User: The target is a crenarchaeal protein from Thermoprotei.
Target sequence: MGGKHGKYAYVLRNDGWYVKVRVLKSREENDPARYIVVGPKRKDVPPTYPVLREDDVPEEVKKQLYTV
Starting nanobody, numbered sequentially along the chain: EVQLVESGGGLVQAGGSLRLFCAASGFTLSRYHVAWLRQAPGKRREWVAYINFPDRTLYADSVRDRFTISRDNAKNTVSLQMNSLKPEDTAIYFCAADKLVWLDSLDDSSQYDHWGQGTQVTVSS

The predicted pose of the binder on its target:
């Protein structure tokens, strides 16, 4: 992964907004600390970024997605 | 218990067509980014087609306008329609899937958690 420890992705909220997160791949998929919400929210994203569904992130992260 | 299985490979004459299928068991493909990669003898593995949620597609330049990737969520499959096949398309074709795929690294095998065993496509002249 390009020699970087974290990479950016977007999480699609159920209301249709995309929220930018930094993904720390060394952490387990179910670990909320794997995802750092950075925002801002956007209506579209470049196709080069991975997109996760809101339901694919831990509940603690899901709550944070809605603070932006 | 979690598997991807490719099918549809075979021998075909140049100019012909094949359709490959990638079927998932033990998990739901609609929640995953899916790529087709191929490896010819003596060559490194290379991606050829990619589909993500919500169904955005990308193709390698070498197969653009000849290959079409599509998703069938009801059957839990992804398929690759390959038209106008050339001898240089001869390879083992793999499907691979992950929830997190970075498009600047589509060739990087380590980013995919789920792999099929591959299906051989041979295009004779």

Reply: Every structure and outcome here is a computed prediction, untested by experiment.

User: Is changing the binder's Phe53 to Trp, in CDR2, predicted to strengthen or weaken binding?

Reply: Neither; predicted binding stays about the same. The nanobody has no reliable placement on the target with either aromatic side chain, so there are no contacts to compare. The starting sequence remains the working design.

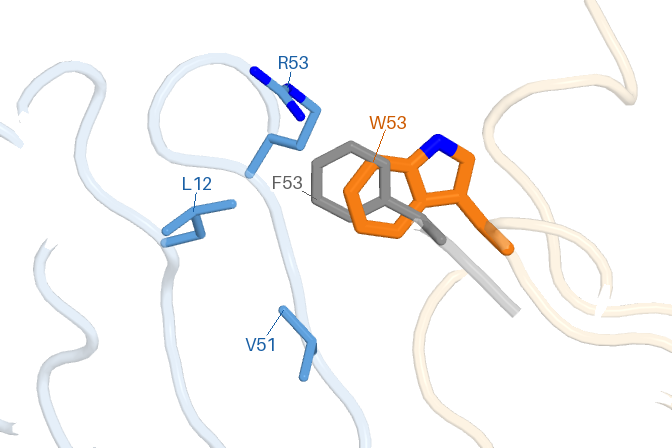
Binder Phe53 to Trp, with the old side chain in gray, the new one in orange, and target Leu12, Val51 and Arg53 in blue. Throughout, dashed lines are the polar contacts of just the one model drawn; the discussion ignores those that don't recur across predictions.

User: Would you keep or drop Ser105 to Leu, in CDR3?

Reply: It could go either way; predicted binding hardly shifts, so Ser105 stays. Trading a small hydroxyl group for a larger hydrophobic side chain leaves the binder's placement uncertain.

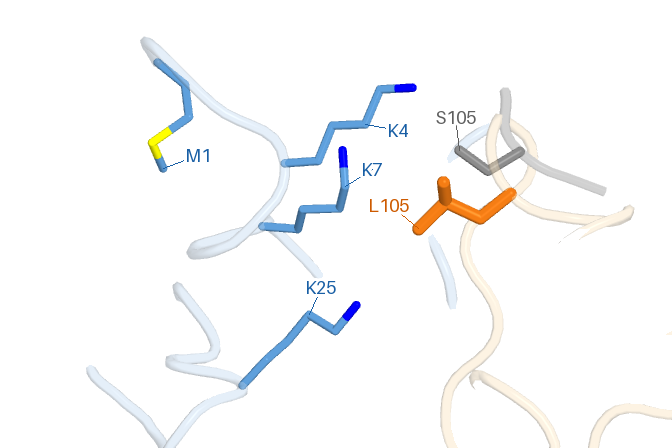
Binder Ser105 to Leu, with target Met1, Lys4, Lys7 and Lys25.

User: Is predicted binding tighter or looser after Leu100 to Asp, in CDR3?

Reply: Looser, so Leu100 stays. A charged carboxylate may be harder to bury than leucine, but neither complex is modelled reliably enough to confirm that reason.

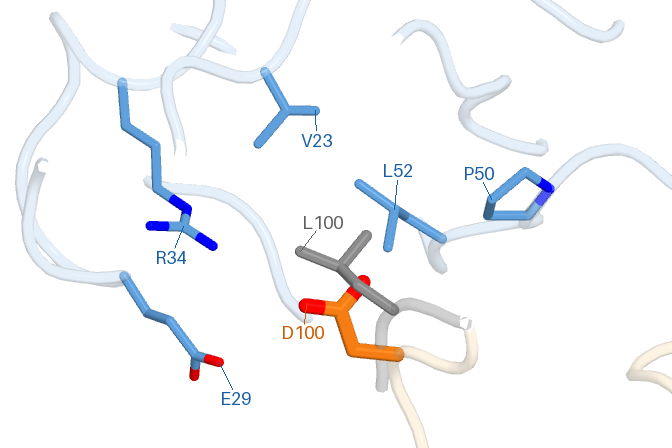
Binder Leu100 to Asp, with target Val23, Glu29, Arg34, Pro50 and Leu52.

User: Is combining Asn52 to Ile and Phe53 to Ile in CDR2 with Trp102 to Asp in CDR3 harmful or helpful to the complex?

Reply: Harmful, by prediction, and the mutant is dropped. It removes two aromatic rings and adds a negative charge, but with three substitutions and no dependable contacts, none can be singled out.

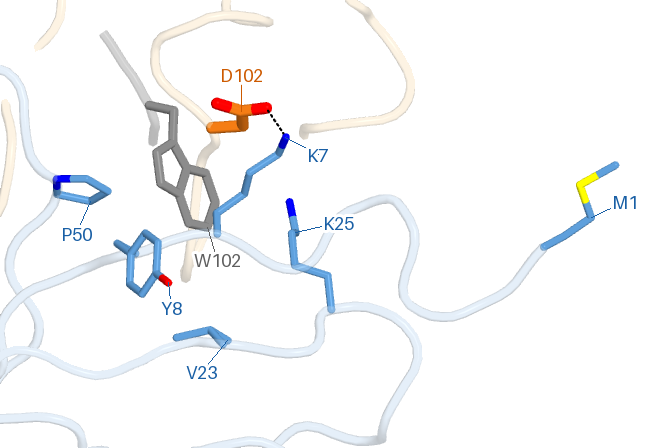
Binder Trp102 to Asp, with target Met1, Lys7, Tyr8, Val23, Lys25 and Pro50.

User: Is a mutant with Asn52 to Ile in CDR2, plus Lys99 to Tyr and Trp102 to Val in CDR3, expected to bind worse than the working design?

Reply: Yes, it is predicted to be worse, and it is set aside. Its placement is also unresolved. Like the previous mutant, it has Ile52 and lacks Trp102, so the two might share a cause, though neither change is isolated.

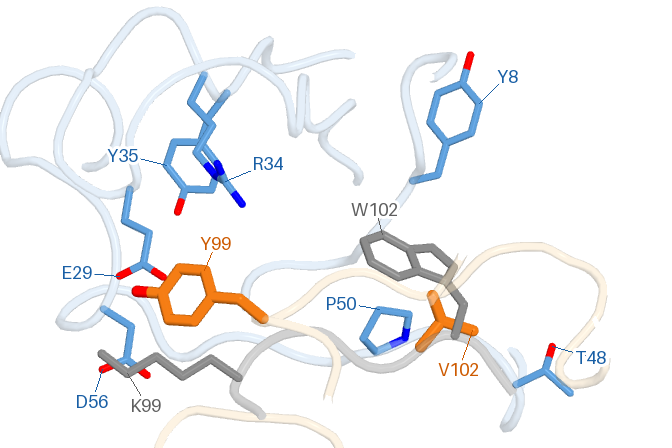
Binder Trp102 to Val and Lys99 to Tyr, with target residues including Tyr8, Tyr35, Pro50 and Asp56.

User: What happens to predicted binding with Arg56 to Met, in CDR2?

Reply: Nothing really; it is roughly unchanged. The arginine version cannot be placed reliably, and the uncharged methionine finds no consistent partner on the target. The working design retains Arg56.

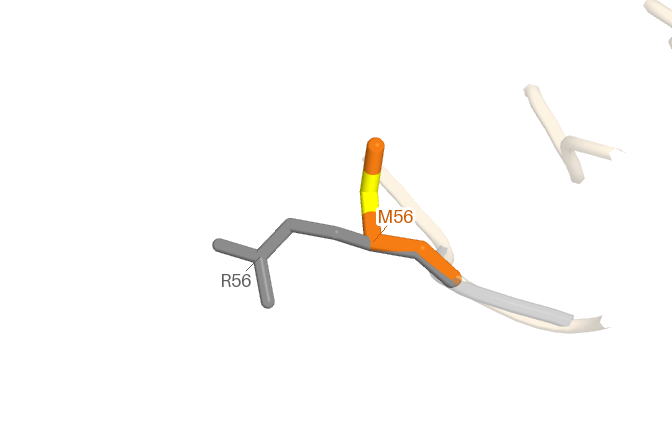
Binder Arg56 to Met, with the earlier binder overlaid on the mutant's pose and no target residue close enough to draw.

User: Is Val101 to Lys, in CDR3, predicted to strengthen or weaken binding?

Reply: Neither; predicted binding is much the same, and Val101 stays. The complex is poorly defined with both the short hydrophobic side chain and the long positive one.

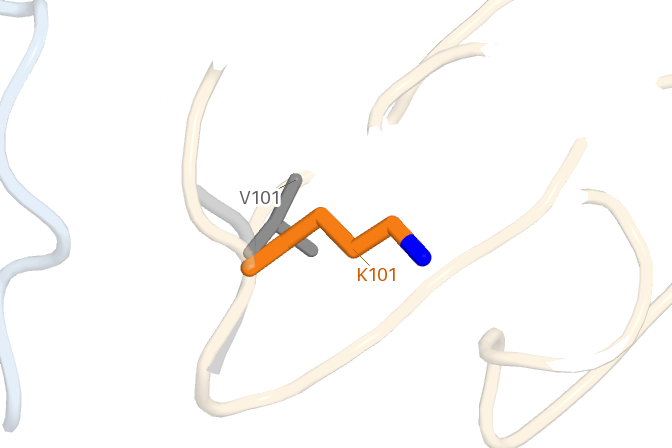
Binder Val101 to Lys, with no target residue near enough to show.

User: Would you keep or drop Trp102 to Phe?

Reply: Either would do; expected binding barely moves, and the working design is unchanged. A smaller aromatic ring seems tolerated at this CDR3 position, although there are no trustworthy contacts to say why.

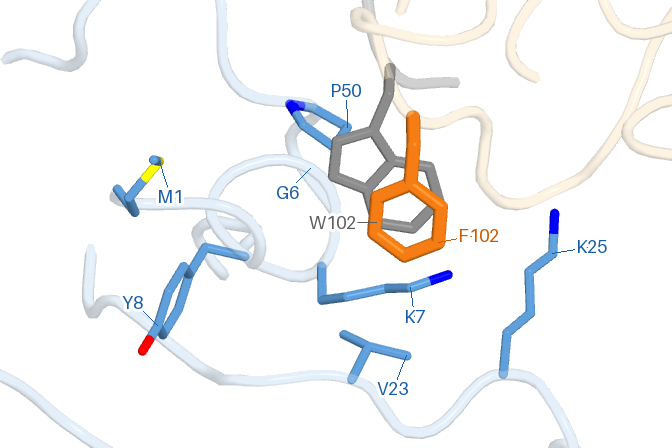
Binder Trp102 to Phe, with target residues including Lys7, Tyr8, Val23, Lys25 and Pro50.

User: Is modelled binding tighter or looser after Ser30 to Met, in CDR1?

Reply: Neither, really. The longer, less polar side chain does not settle where the nanobody sits, and Ser30 stays.

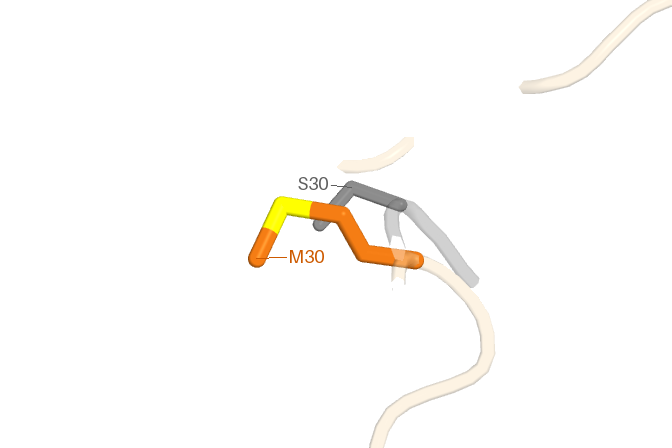
Binder Ser30 to Met, with no target residue within drawing range.

User: Is Asn52 to Asp, in CDR2, harmful or helpful to the complex?

Reply: Helpful, with a large predicted gain, and this mutant becomes the working design. The binder goes from an uncertain placement to a defined one, in which Asp52 just grazes target Val51. So light a contact does not explain so large a gain. Aspartate has nearly the shape of asparagine but carries a negative charge, so it may act through the loop's conformation or through longer-range electrostatics.

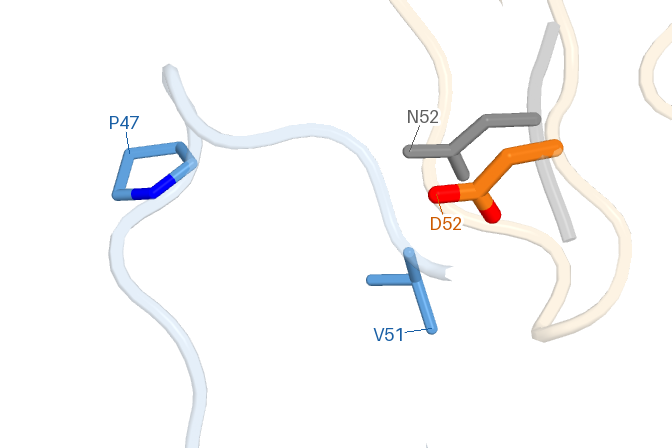
Binder Asn52 to Asp, with target Pro47 and Val51.

User: Is the Leu103 to Pro mutant, in CDR3, expected to bind worse than the working design?

Reply: No, it is predicted to be far better, and Pro103 joins Asp52 in the working design. Leucine rests against target Thr48 and Tyr49, while proline holds both and also reaches Pro50. Elsewhere, binder His33 and Asp52 now pack against target Val51, and binder Pro54 meets target Leu12. Binder Arg56 gives up its packing with target Val45, as does binder Leu100 with target Pro50.

Proline's ring restricts the backbone, which plausibly holds CDR3 in a shape that fits this stretch of the target and lets the other loops settle closer.

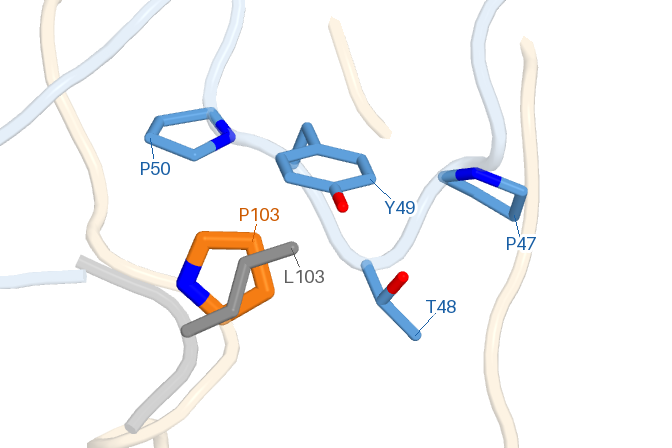
Binder Leu103 to Pro, with target Pro47, Thr48, Tyr49 and Pro50.

User: What happens to predicted binding if we go with Leu58 to Asn, in CDR2?

Reply: It gets much weaker, so Leu58 stays. Leucine lies against target Pro47 and Thr48, whereas asparagine makes no lasting contact. The binder also loses the packing of Asp52, Pro54 and Arg56 against target Val51, Leu12 and Pro47, respectively, although its Leu100 regains target Pro50.

A proline ring and a threonine methyl group offer a largely nonpolar surface. A polar amide probably covers it poorly, unsettling the rest of CDR2.

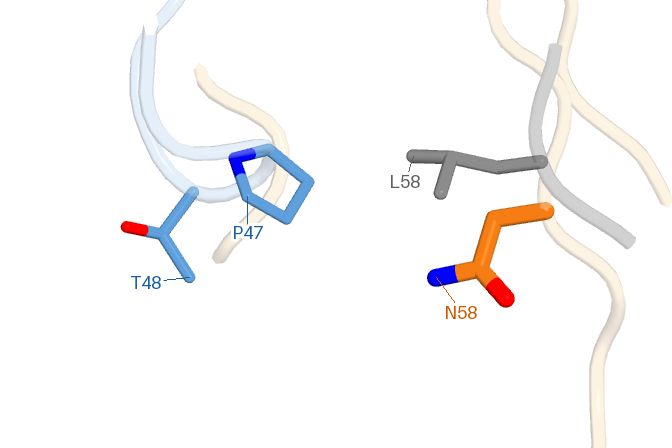
Binder Leu58 to Asn, with target Pro47 and Thr48.

User: Is Pro54 to Leu in CDR2, together with Val101 to Ile and Trp102 to Tyr in CDR3, predicted to strengthen or weaken binding?

Reply: It is predicted to strengthen it, and all three enter the working design. Binder Pro54 touches target Leu12 and Val51, while Leu54 touches Leu12 and Tyr18, suitable neighbours for a longer hydrophobic side chain. Binder position 101 only brushes target Pro50, before and after. Tyr102 retains tryptophan's contacts with target Lys7, Lys25 and Pro50 but lets go of Val23, which binder Leu100 picks up.

The gain comes even though binder Asp52 stops packing against target Val51 and binder Arg56 loses hydrogen bonds to the backbone of target Pro46 and Tyr49. Better hydrophobic fit may outweigh those losses, but no single substitution can take the credit.

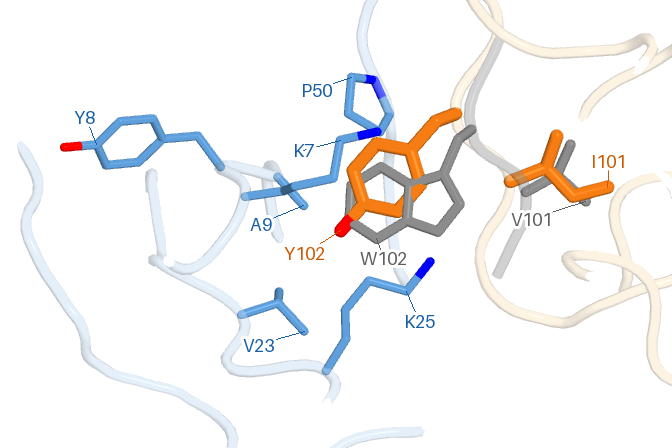
Binder Trp102 to Tyr and Val101 to Ile, with target Lys7, Tyr8, Ala9, Val23, Lys25 and Pro50.

User: Would you keep or drop a mutant with Tyr50 to Val and Phe53 to Tyr in CDR2, plus Ile101 to Glu in CDR3?

Reply: Drop it; predicted binding suffers badly. In the working design, Phe53 nestles against target Leu12, Val51, Leu52 and Arg53, while binder Tyr50 and Ile101 only skim target Pro47 and Pro50, respectively. The mutant can no longer be placed reliably.

The new hydroxyl at position 53 may suit that mostly hydrophobic patch poorly. Losing the ring at position 50 or adding charge at 101 could also disturb the loops, and these effects cannot be separated.

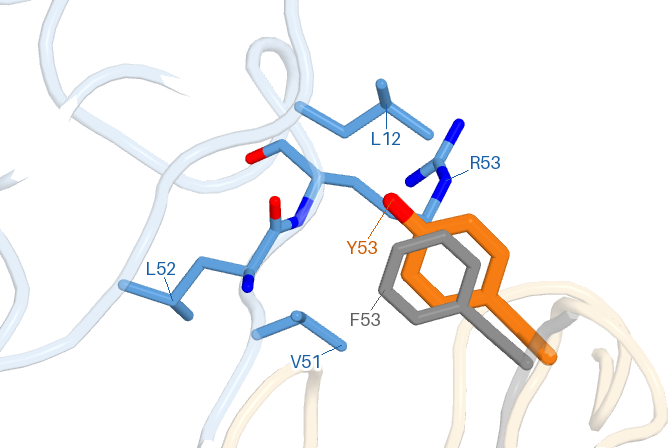
Binder Phe53 to Tyr, with the mutant overlaid on the earlier design's pose beside target Leu12, Val51, Leu52 and Arg53.

User: Is predicted binding tighter or looser after Pro103 to Met, in CDR3?

Reply: Much looser, so Pro103 stays. Methionine still meets target Thr48 and Tyr49 but misses Pro50. Packing is lost between binder His33 and target Val51, and binder Leu54 shifts from target Leu12 to Val51. Binder Arg56 moves its backbone hydrogen bond from target Val45 to Tyr49, and binder Tyr102 gains one to the backbone of target Lys7. A flexible hydrophobic chain apparently cannot replace proline's compact ring.

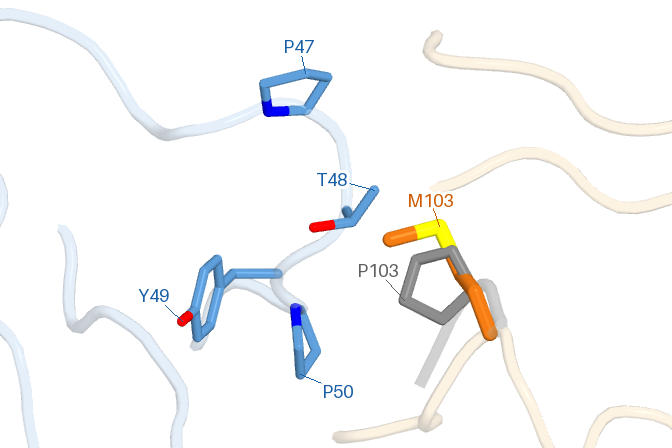
Binder Pro103 to Met, with target Pro47, Thr48, Tyr49 and Pro50.

User: Is Pro103 to Leu, restoring the starting residue, harmful or helpful to the complex?

Reply: Very harmful, by prediction, and the working design keeps proline. Leucine holds target Thr48 but loses Tyr49 and Pro50. Binder His33 again stops packing against target Val51, and binder Arg56 loses both its hydrogen bond to the backbone of target Val45 and its packing with Pro47.

A new salt bridge from binder Asp104 to target Lys7 and contact between binder Leu54 and target Val51 do not compensate. With leucine and methionine both falling short, proline's advantage probably lies in shape and backbone restraint.

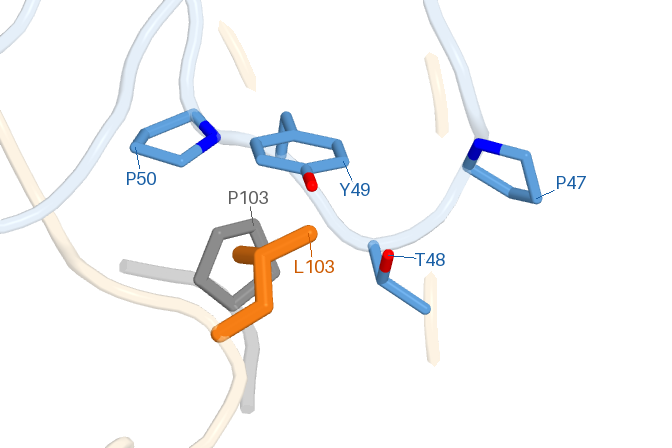
Binder Pro103 to Leu, with target Pro47, Thr48, Tyr49 and Pro50.

User: Which design comes out best overall?

Reply: The one carrying Asn52 to Asp, Pro54 to Leu, Val101 to Ile, Trp102 to Tyr and Leu103 to Pro. It is predicted to bind far better than the starting nanobody, with a confidently modelled interface.

Final sequence: EVQLVESGGGLVQAGGSLRLFCAASGFTLSRYHVAWLRQAPGKRREWVAYIDFLDRTLYADSVRDRFTISRDNAKNTVSLQMNSLKPEDTAIYFCAADKLIYPDSLDDSSQYDHWGQGTQVTVSS

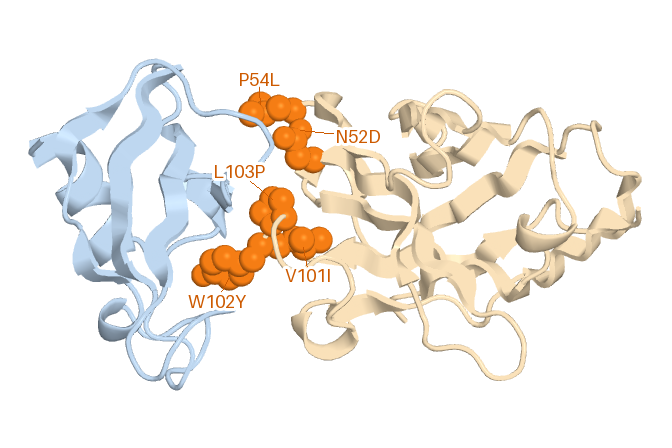
The whole final complex, with the target in pale blue, the binder in pale orange, and side chains that differ from the start as orange spheres.

User: What does this target want from a binder?

Reply: The predictions favor nonpolar packing along target Pro47 to Leu52. Single substitutions give the clearest evidence for three binder residues: proline at 103 against target Thr48, Tyr49 and Pro50, leucine at 58 against target Pro47 and Thr48, and aspartate at 52, whose benefit the contacts leave unexplained.

Around these, the favored design has hydrophobic or aromatic side chains whose individual contributions are less certain. Binder Phe53 covers target Leu12, Val51, Leu52 and Arg53, and binder Leu54 meets target Leu12 and Tyr18. Binder Leu100 sits against target Val23, Pro50 and Leu52, and binder Tyr102 against target Lys7, Lys25 and Pro50.

Polar contacts complete the modelled interface. Binder His33 and Arg56 hydrogen-bond to the backbone of target Val51 and Val45, respectively, and binder Lys99 forms a salt bridge with target Asp56. Binder Arg31 lies against target Arg53 despite their like charges.

The predictions argue against leucine or methionine at binder position 103, asparagine at 58 and aspartate at 100. They also suggest caution with combined substitutions that replace the binder's Phe53 or remove its aromatic ring at 102.